The target was the Tetracyclin repressor-like C-terminal domain-containing protein from Pseudomonas.

Target sequence: MQLRTCNEKRLLRPVLPSHESQHQDFSNKAAILFRLQSDEWLHTTQMLQRILQDFEQPPLVRLRTLVQAFIRSECDEAQMRGALNDAAPLYRNAPEAHAVRAAGRQIFATFMEELLPDVGEQIRTSACDLILTTLSSVGKDFSGSPRTEEDISVCADGLADMFSAYVLALNERRAPLTRALAASSSGE

Starting minibinder: DDDDDLIAFVRQLILKILAKNGGSEAAIRIINRIFDVFREYFPDEVDELEEEFNRLIRRRRRR

Modelled complex:
Amino acid sequence: MQLRTCNEKRLLRPVLPSHESQHQDFSNKAAILFRLQSDEWLHTTQMLQRILQDFEQPPLVRLRTLVQAFIRSECDEAQMRGALNDAAPLYRNAPEAHAVRAAGRQIFATFMEELLPDVGEQIRTSACDLILTTLSSVGKDFSGSPRTEEDISVCADGLADMFSAYVLALNERRAPLTRALAASSSGE
Amino acid sequence: DDDDDLIAFVRQLILKILAKNGGSEAAIRIINRIFDVFREYFPDEVDELEEEFNRLIRRRRRR
Repeated sequence: MQLRTCNEKRLLRPVLPSHESQHQDFSNKAAILFRLQSDEWLHTTQMLQRILQDFEQPPLVRLRTLVQAFIRSECDEAQMRGALNDAAPLYRNAPEAHAVRAAGRQIFATFMEELLPDVGEQIRTSACDLILTTLSSVGKDFSGSPRTEEDISVCADGLADMFSAYVLALNERRAPLTRALAASSSGE
Repeated sequence: DDDDDLIAFVRQLILKILAKNGGSEAAIRIINRIFDVFREYFPDEVDELEEEFNRLIRRRRRR
């Protein structure tokens, strides 16, 4: 029974959450979904930062752990991404998402200085971009299908092996002049 | 009416997450975060959904 009048309908919508000093330009649904997505991006970035800052582990072990955690996180987030795309496809390039991604890139770039201390800056930057692009692209594609725990482990371990081998290969090719000079000295 | 649509959306979002991942720790964390955010706007409705979710999680013990 609808005993309530039209006046109570108006009273049921007294306030947007203005006590937070923020006027939402979005509908309540869109604002809530955007907040959920931003929270998940932040959670993932904080997780990856913790892994890379676990200085008790060797750098290549931290890289492997990061790849494993990232692939799992992408699969976990795929459920929410699917649901959000069905309901609110407009939030893909929000400024807050860009800020979180930029912070994540900076954290990884700093880690690359530890992984590749003796390669040139241009090579290090290219390697950083290649690893991040590859990890992101594979994670997005892999998480687009249902995956078991075994599927995740196999994918993540393979990718970690690829990145570790790449890093080792780059370290073996340290600045050609430095290697050439060392080879000449040892030839005696 | 819009509020009813939003609660139905939240329910479907939770069910979709559970269908894809069951009761994994990641799924549970994401769903609890959804409850925390939506509770700010719809506390009674979210409390009811949370009770339903907790019953579903208890039933998923298959070990």

All structures and effects described here came from computational predictions, and none was measured.

## Trial 1: F9L and K20E

Both substitutions fell in the binder's first helix. The starting design could not be placed reliably on the target, so Phe9 and Lys20 had no known partners.

The variant was predicted to bind worse, and the start remained the incumbent. Its position was just as uncertain, leaving no contacts to explain the result.

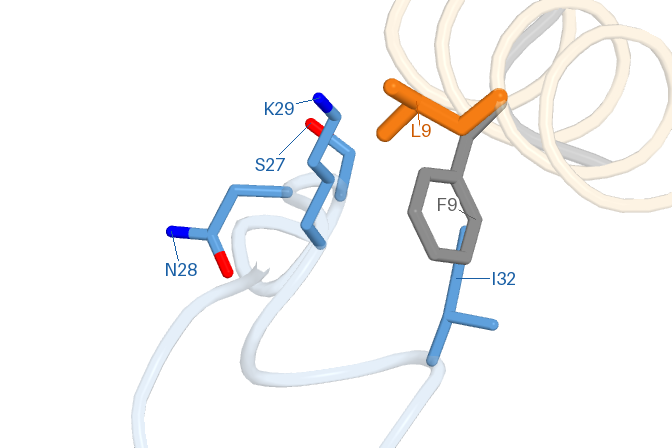
F9L near target Asn28, Lys29 and Ile32, with the old side chain gray, the new one orange and target residues blue. These views use one predicted model apiece and draw its polar contacts as dashes; some don't hold up in repeat predictions, and the text doesn't count them.

## Trial 2: L13A

Binder Leu13, also in the first helix and without assignable contacts, was shortened to alanine.

This was predicted to improve binding, and the variant became the incumbent. The binder now had a defined position, with Ala13 against target Ala83 and Leu84. A lone methyl group probably let the helix approach more closely than leucine had allowed.

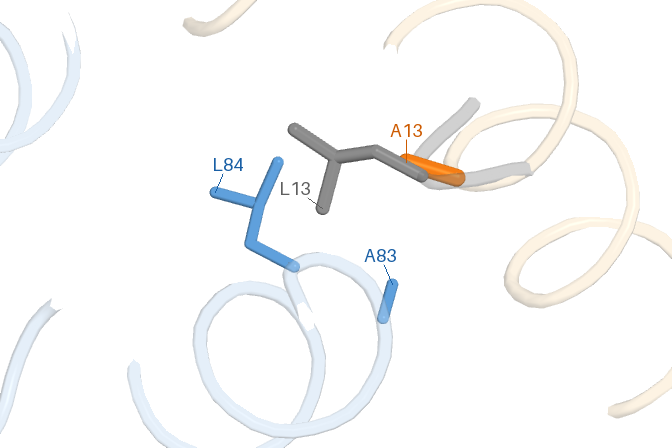
L13A beside target Ala83 and Leu84.

## Trial 3: F9M

Binder Phe9, which lay against target Lys29, Leu33 and Leu84, was replaced with methionine.

The substitution was predicted to be advantageous and was kept. The binder shifted, and Met9 touched Lys29 and Leu84 but not Leu33. A flexible, unbranched chain may have fitted this largely nonpolar patch more easily than a rigid ring.

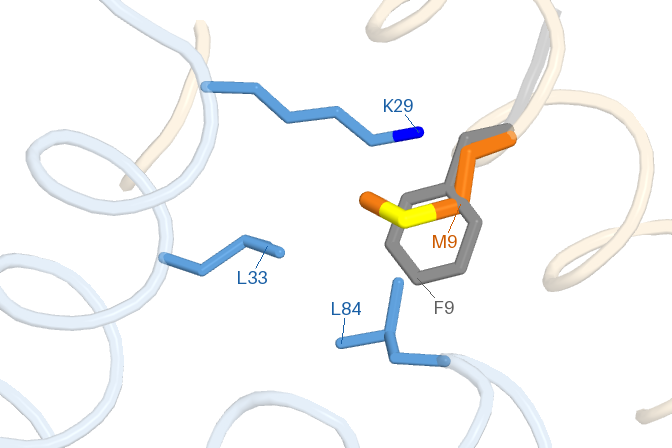
F9M among target Lys29, Leu33 and Leu84.

## Trial 4: K16A and I30D

Binder Lys16 had hydrogen-bonded to the backbone of target Gly82 and touched Ala83. Ile30, in the binder's second helix, had rested on target Asp76, Gln79 and Met80.

Together the substitutions were predicted to impair binding severely, and both were dropped. No dependable placement remained. Alanine could not make the lysine's hydrogen bond, while aspartate would have put a negative charge beside Asp76 and the nonpolar Met80. Either could have been responsible.

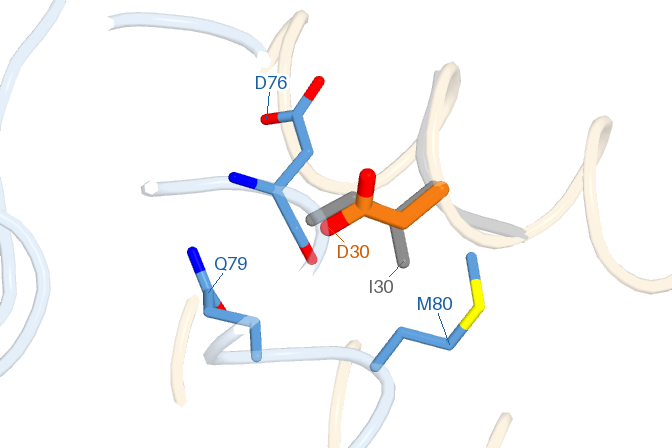
I30D with target Asp76, Gln79 and Met80.

## Trial 5: Y41F

This substitution removed the hydroxyl from binder Tyr41, a second-helix residue that leaned on target Arg35.

It was predicted to be tolerated, with essentially no change, so the incumbent stayed. Phe41 also met Arg35, suggesting that the ring made the contact and the hydroxyl added little.

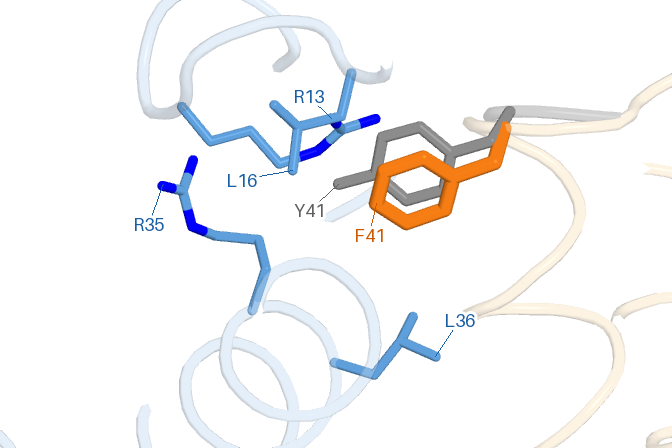
Y41F near target Arg35 and Leu36.

## Trial 6: Y41F and L56D

The same substitution at binder Tyr41, next to target Arg35, was paired with one at Leu56, a third-helix residue with no consistent target contact.

The pair was predicted to bind better, and both were carried forward. Phe41 now reached target Ile32 as well as Arg35, while Asp56 stayed off the interface. Since Y41F alone had been neutral, L56D or the combination apparently mattered, perhaps through an indirect effect on how the helices sat.

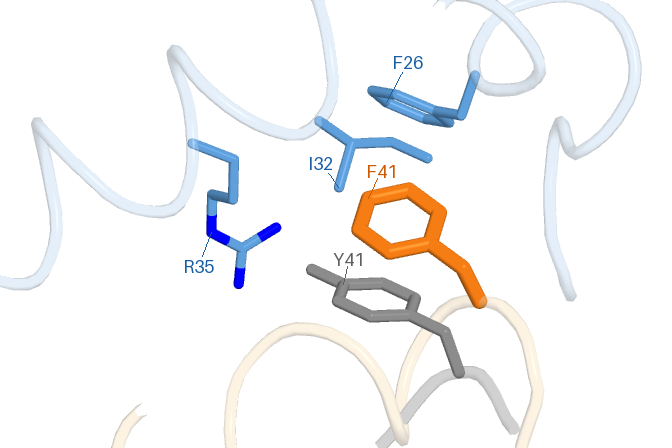
Y41F with target Ile32 and Arg35.

## Trial 7: R33K and F41M

In the second helix, binder Arg33 had formed a salt bridge with target Glu40, hydrogen-bonded to His43, and lain against His43 and Met80. Binder Phe41 had covered target Ile32 and Arg35.

These substitutions were predicted to be damaging and were discarded. Lys33 paired with Glu40 and Asp76 but lost His43 and Met80, and Met41 found no lasting partner. Binder Val37 and Phe42 also lost contacts, although others appeared elsewhere. The flat surfaces of the guanidinium group and the ring may have supplied packing that the replacements could not.

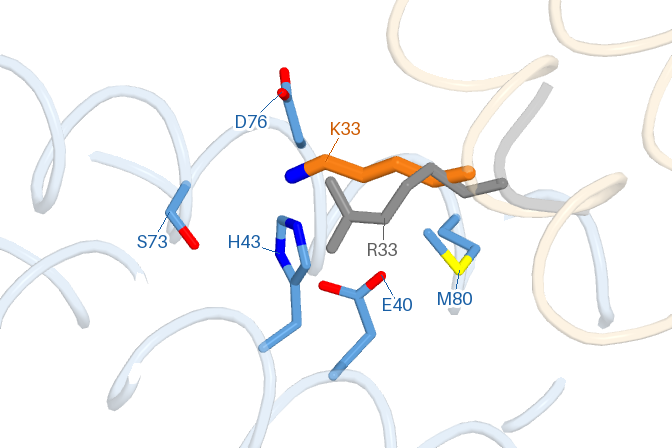
R33K among target Glu40, His43, Asp76 and Met80.

## Trial 8: L6A and E48R

Binder Leu6, early in the first helix, had touched target Lys29. Glu48, in the binder's third helix, had made no stable contact.

Binding was predicted to improve, making this the new incumbent. The binder moved so that Ala6 met target Asn28, Asp3 hydrogen-bonded to that same residue, and Met9 reached Ile32. Binder Arg33 traded target Glu40 for Glu77, and Phe42 left Ile32. The smaller side chain plausibly let the helix settle closer, though Arg48, still without a partner, could have contributed indirectly.

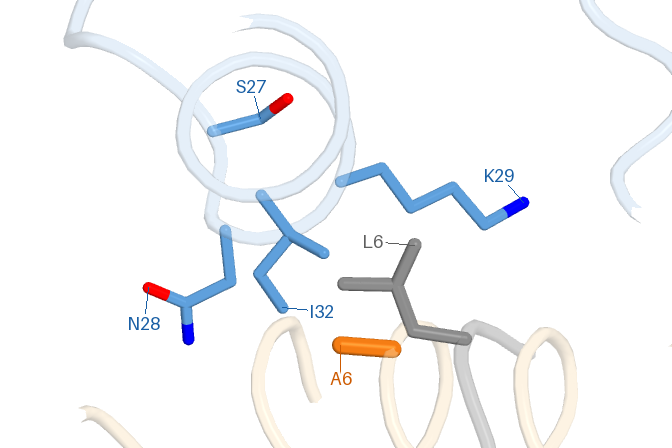
L6A near target Asn28 and Lys29.

## Trial 9: A6F, R29M, R33W and F42M

Binder Ala6 and the loop residue Phe42 had both touched target Asn28. Binder Arg29 had formed salt bridges with target Asp76 and Glu149, despite lying against the like-charged Arg72. Binder Arg33 had paired with target Glu77 and contacted His43 and Met80.

The variant was predicted to bind far worse and was set aside. It could no longer be positioned with confidence. Removing both arginines from an acidic patch was a likely cause, as was crowding at position 6, but the effects could not be separated.

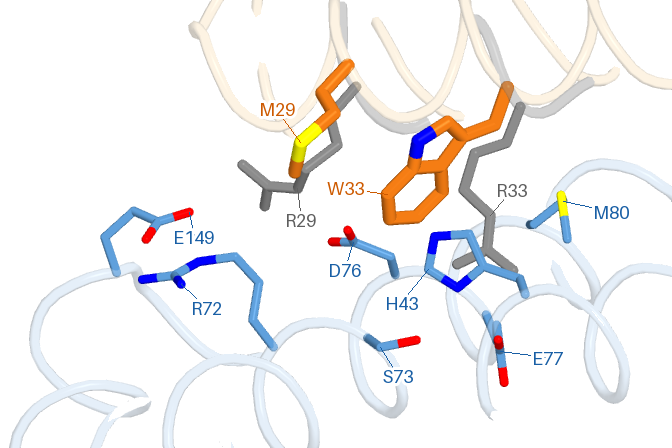
R33W and R29M with target Arg72, Asp76, Glu77 and Glu149.

## Trial 10: N21Y and A26G

Binder Asn21, at the end of the first helix, had hydrogen-bonded to target Gln79. Ala26, in the binder's second helix, had only grazed target Glu149.

The pair was predicted to impair binding, so the incumbent held. Tyr21 retained a hydrogen bond to Gln79 and added packing against it, while Gly26 still brushed Glu149. The contacts did not account for the decline.

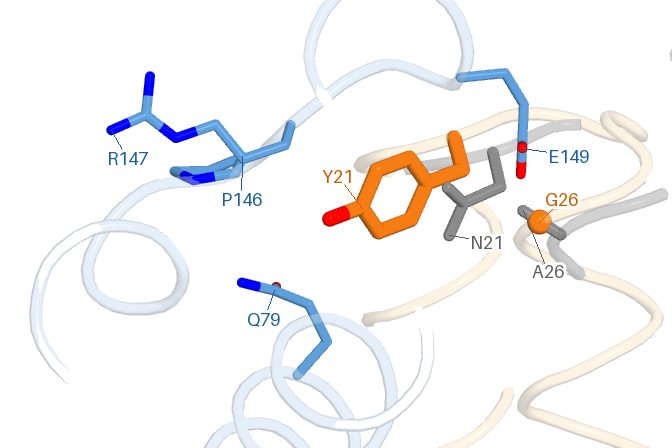
N21Y and A26G near target Gln79, Pro146 and Glu149.

## Trial 11: I30V and V46A

Two binder side chains were trimmed: Ile30, which sat on target Asp76, Gln79 and Met80, and Val46, a third-helix residue with no regular partner.

The combination was predicted to be advantageous and was adopted. Val30 kept the same neighbors, and Ala46 stayed clear of the target. As the binder shifted, its Asp2, Ala6 and Glu25 gained contacts with target Asn28, Lys29 and Met1, respectively, while Arg29, Arg33 and Val37 gave up some packing. Valine may have preserved the nonpolar fit with less bulk, but neither substitution was tested alone.

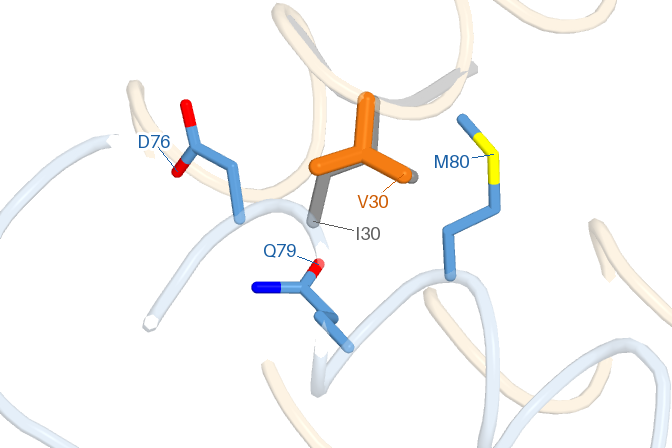
I30V against target Asp76, Gln79 and Met80.

## Trial 12: I28S, R29A, I34F and F53Y

Binder Ile28 had touched target Met1, and Arg29 had bridged to target Asp76 and Glu149 beside Arg72. Binder Ile34 had only skimmed target Leu36 and Met80, and Phe53 had glancing contact with Leu3.

This set was predicted to bind worse and was not retained. Phe34 packed against Leu36, Met80 and Leu84, but Ser28, Ala29 and Tyr53 had no persistent partners, and binder Ala13 lost Leu84. The missing salt bridges may have outweighed the added packing, or the new ring may have displaced the first helix.

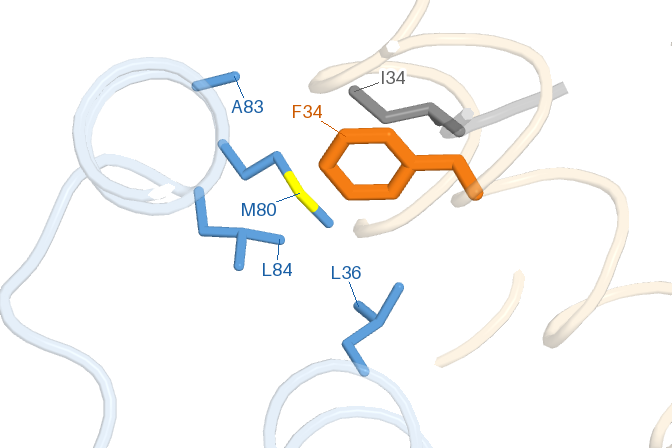
I34F among target Leu36, Met80 and Leu84.

## Trial 13: A6L, K16A, I17K and F41Y

Binder Ala6 had touched target Asn28 and Lys29, and Lys16 had hydrogen-bonded to Asn85 and the Gly82 backbone beside Ala83. Binder Ile17 had lain on target Gln79 and Ala83, and Phe41 on Ala31 and Ile32.

The substitutions were predicted to be highly damaging and were rejected. The binder lost its defined position. Earlier incumbents had accommodated Leu6 and Tyr41, which cast more suspicion on losing Lys16 or burying a charge at position 17.

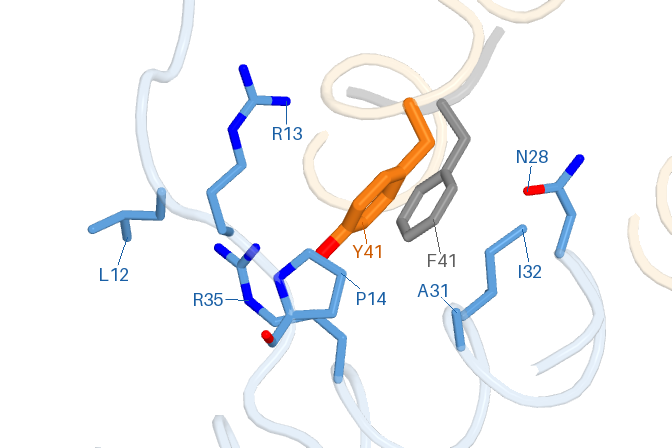
F41Y near target Ala31, Ile32 and Arg35.

## Trial 14: N21Y, G23P, A26G and R63Q

Binder Asn21 now made only slight contact with target Gln79, as did Ala26 with Asp76 and Gln79. Gly23, in the loop between the first two helices, and the terminal Arg63 had no consistent partners.

The variant was predicted to bind better and became the incumbent. Tyr21 rested on target Gln79 and Pro146, Gly26 made only light contacts, and Pro23 and Gln63 stayed off the target. Binder Glu25 moved beside the like-charged target Glu149, and contacts with the target's N-terminus were lost. N21Y and A26G had fared worse in trial 10, so context evidently mattered. Proline may have reshaped the loop, though R63Q or the substitutions from trial 11 could also have made the difference.

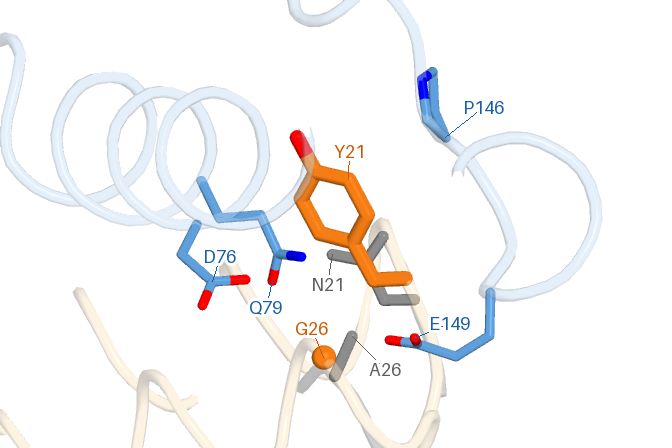
N21Y and A26G with target Asp76, Gln79, Pro146 and Glu149.

## Trial 15: V37Y

Binder Val37, in the second helix, had nestled against target Ile32, Arg35 and Leu36.

Tyrosine here was predicted to impair binding sharply and was not kept. It touched Arg35, Leu36 and Asp39 and hydrogen-bonded to Asp39, but lost Ile32. Binder Glu50 also gained a hydrogen bond to the backbone of target Arg4. The ring was probably too large for the site, and the new polar contacts did not compensate.

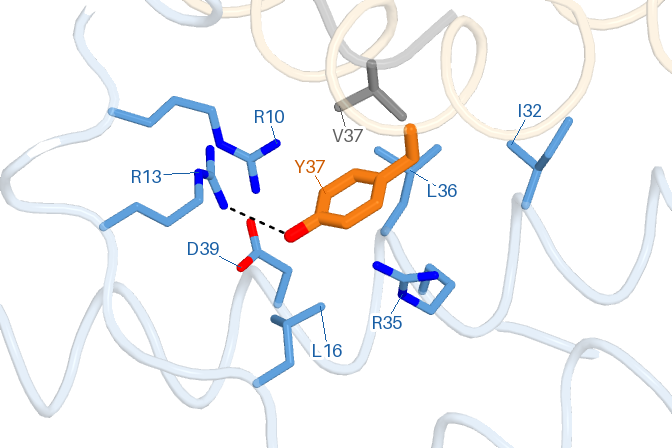
V37Y among target Ile32, Arg35, Leu36 and Asp39.

## What the predictions favored

The best design came from trial 14 and was predicted to bind far better than the start, with a confidently modelled interface.

Final sequence: DDDDDAIAMVRQAILKILAKYGPSEGAIRVINRIFDVFREFFPDEADRLEEEFNRDIRRRRRQ

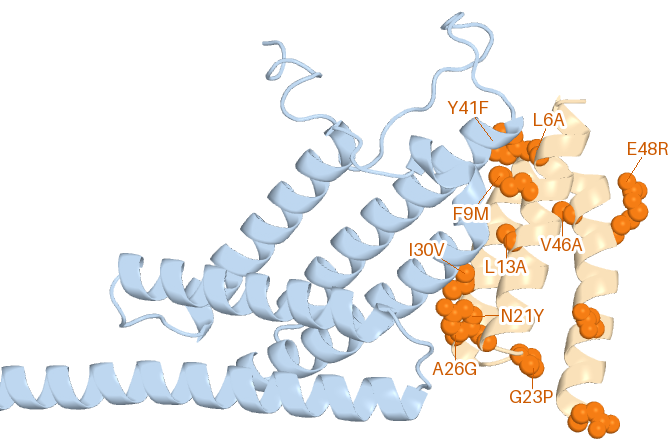
The final complex, with the target pale blue, the binder pale orange and side chains that differ from the start as orange spheres.

The predictions favored close nonpolar packing by the binder's first two helices. In the first, that meant small residues at positions 6 and 13, facing target Asn28 and Ala83, and flexible Met9 among Lys29, Ile32, Leu33 and Leu84. Ile17 also covered Ala83. In the second, compact Val30 and Ile34 met target Met80, Val37 fitted against Ile32, Arg35 and Leu36, and an aromatic ring at position 41 lay over Ala31 and Ile32.

Polar contacts surrounded this core. Binder Asp2 and Asp3 hydrogen-bonded to target Asn28, Lys16 engaged Asn85 and Asp86, and binder Glu40 paired with target Arg35. Long, positive side chains suited the acidic patch, where binder Arg29 met target Asp76 and Glu149, and Arg33 met target Glu40 and Asp76.

The clearest things to avoid were bulk at positions 13 and 37. On weaker evidence, from combined substitutions, the predictions also disfavored charges at positions 17 and 30, losing the ring at 41, and replacing Lys16, Arg29 or Arg33.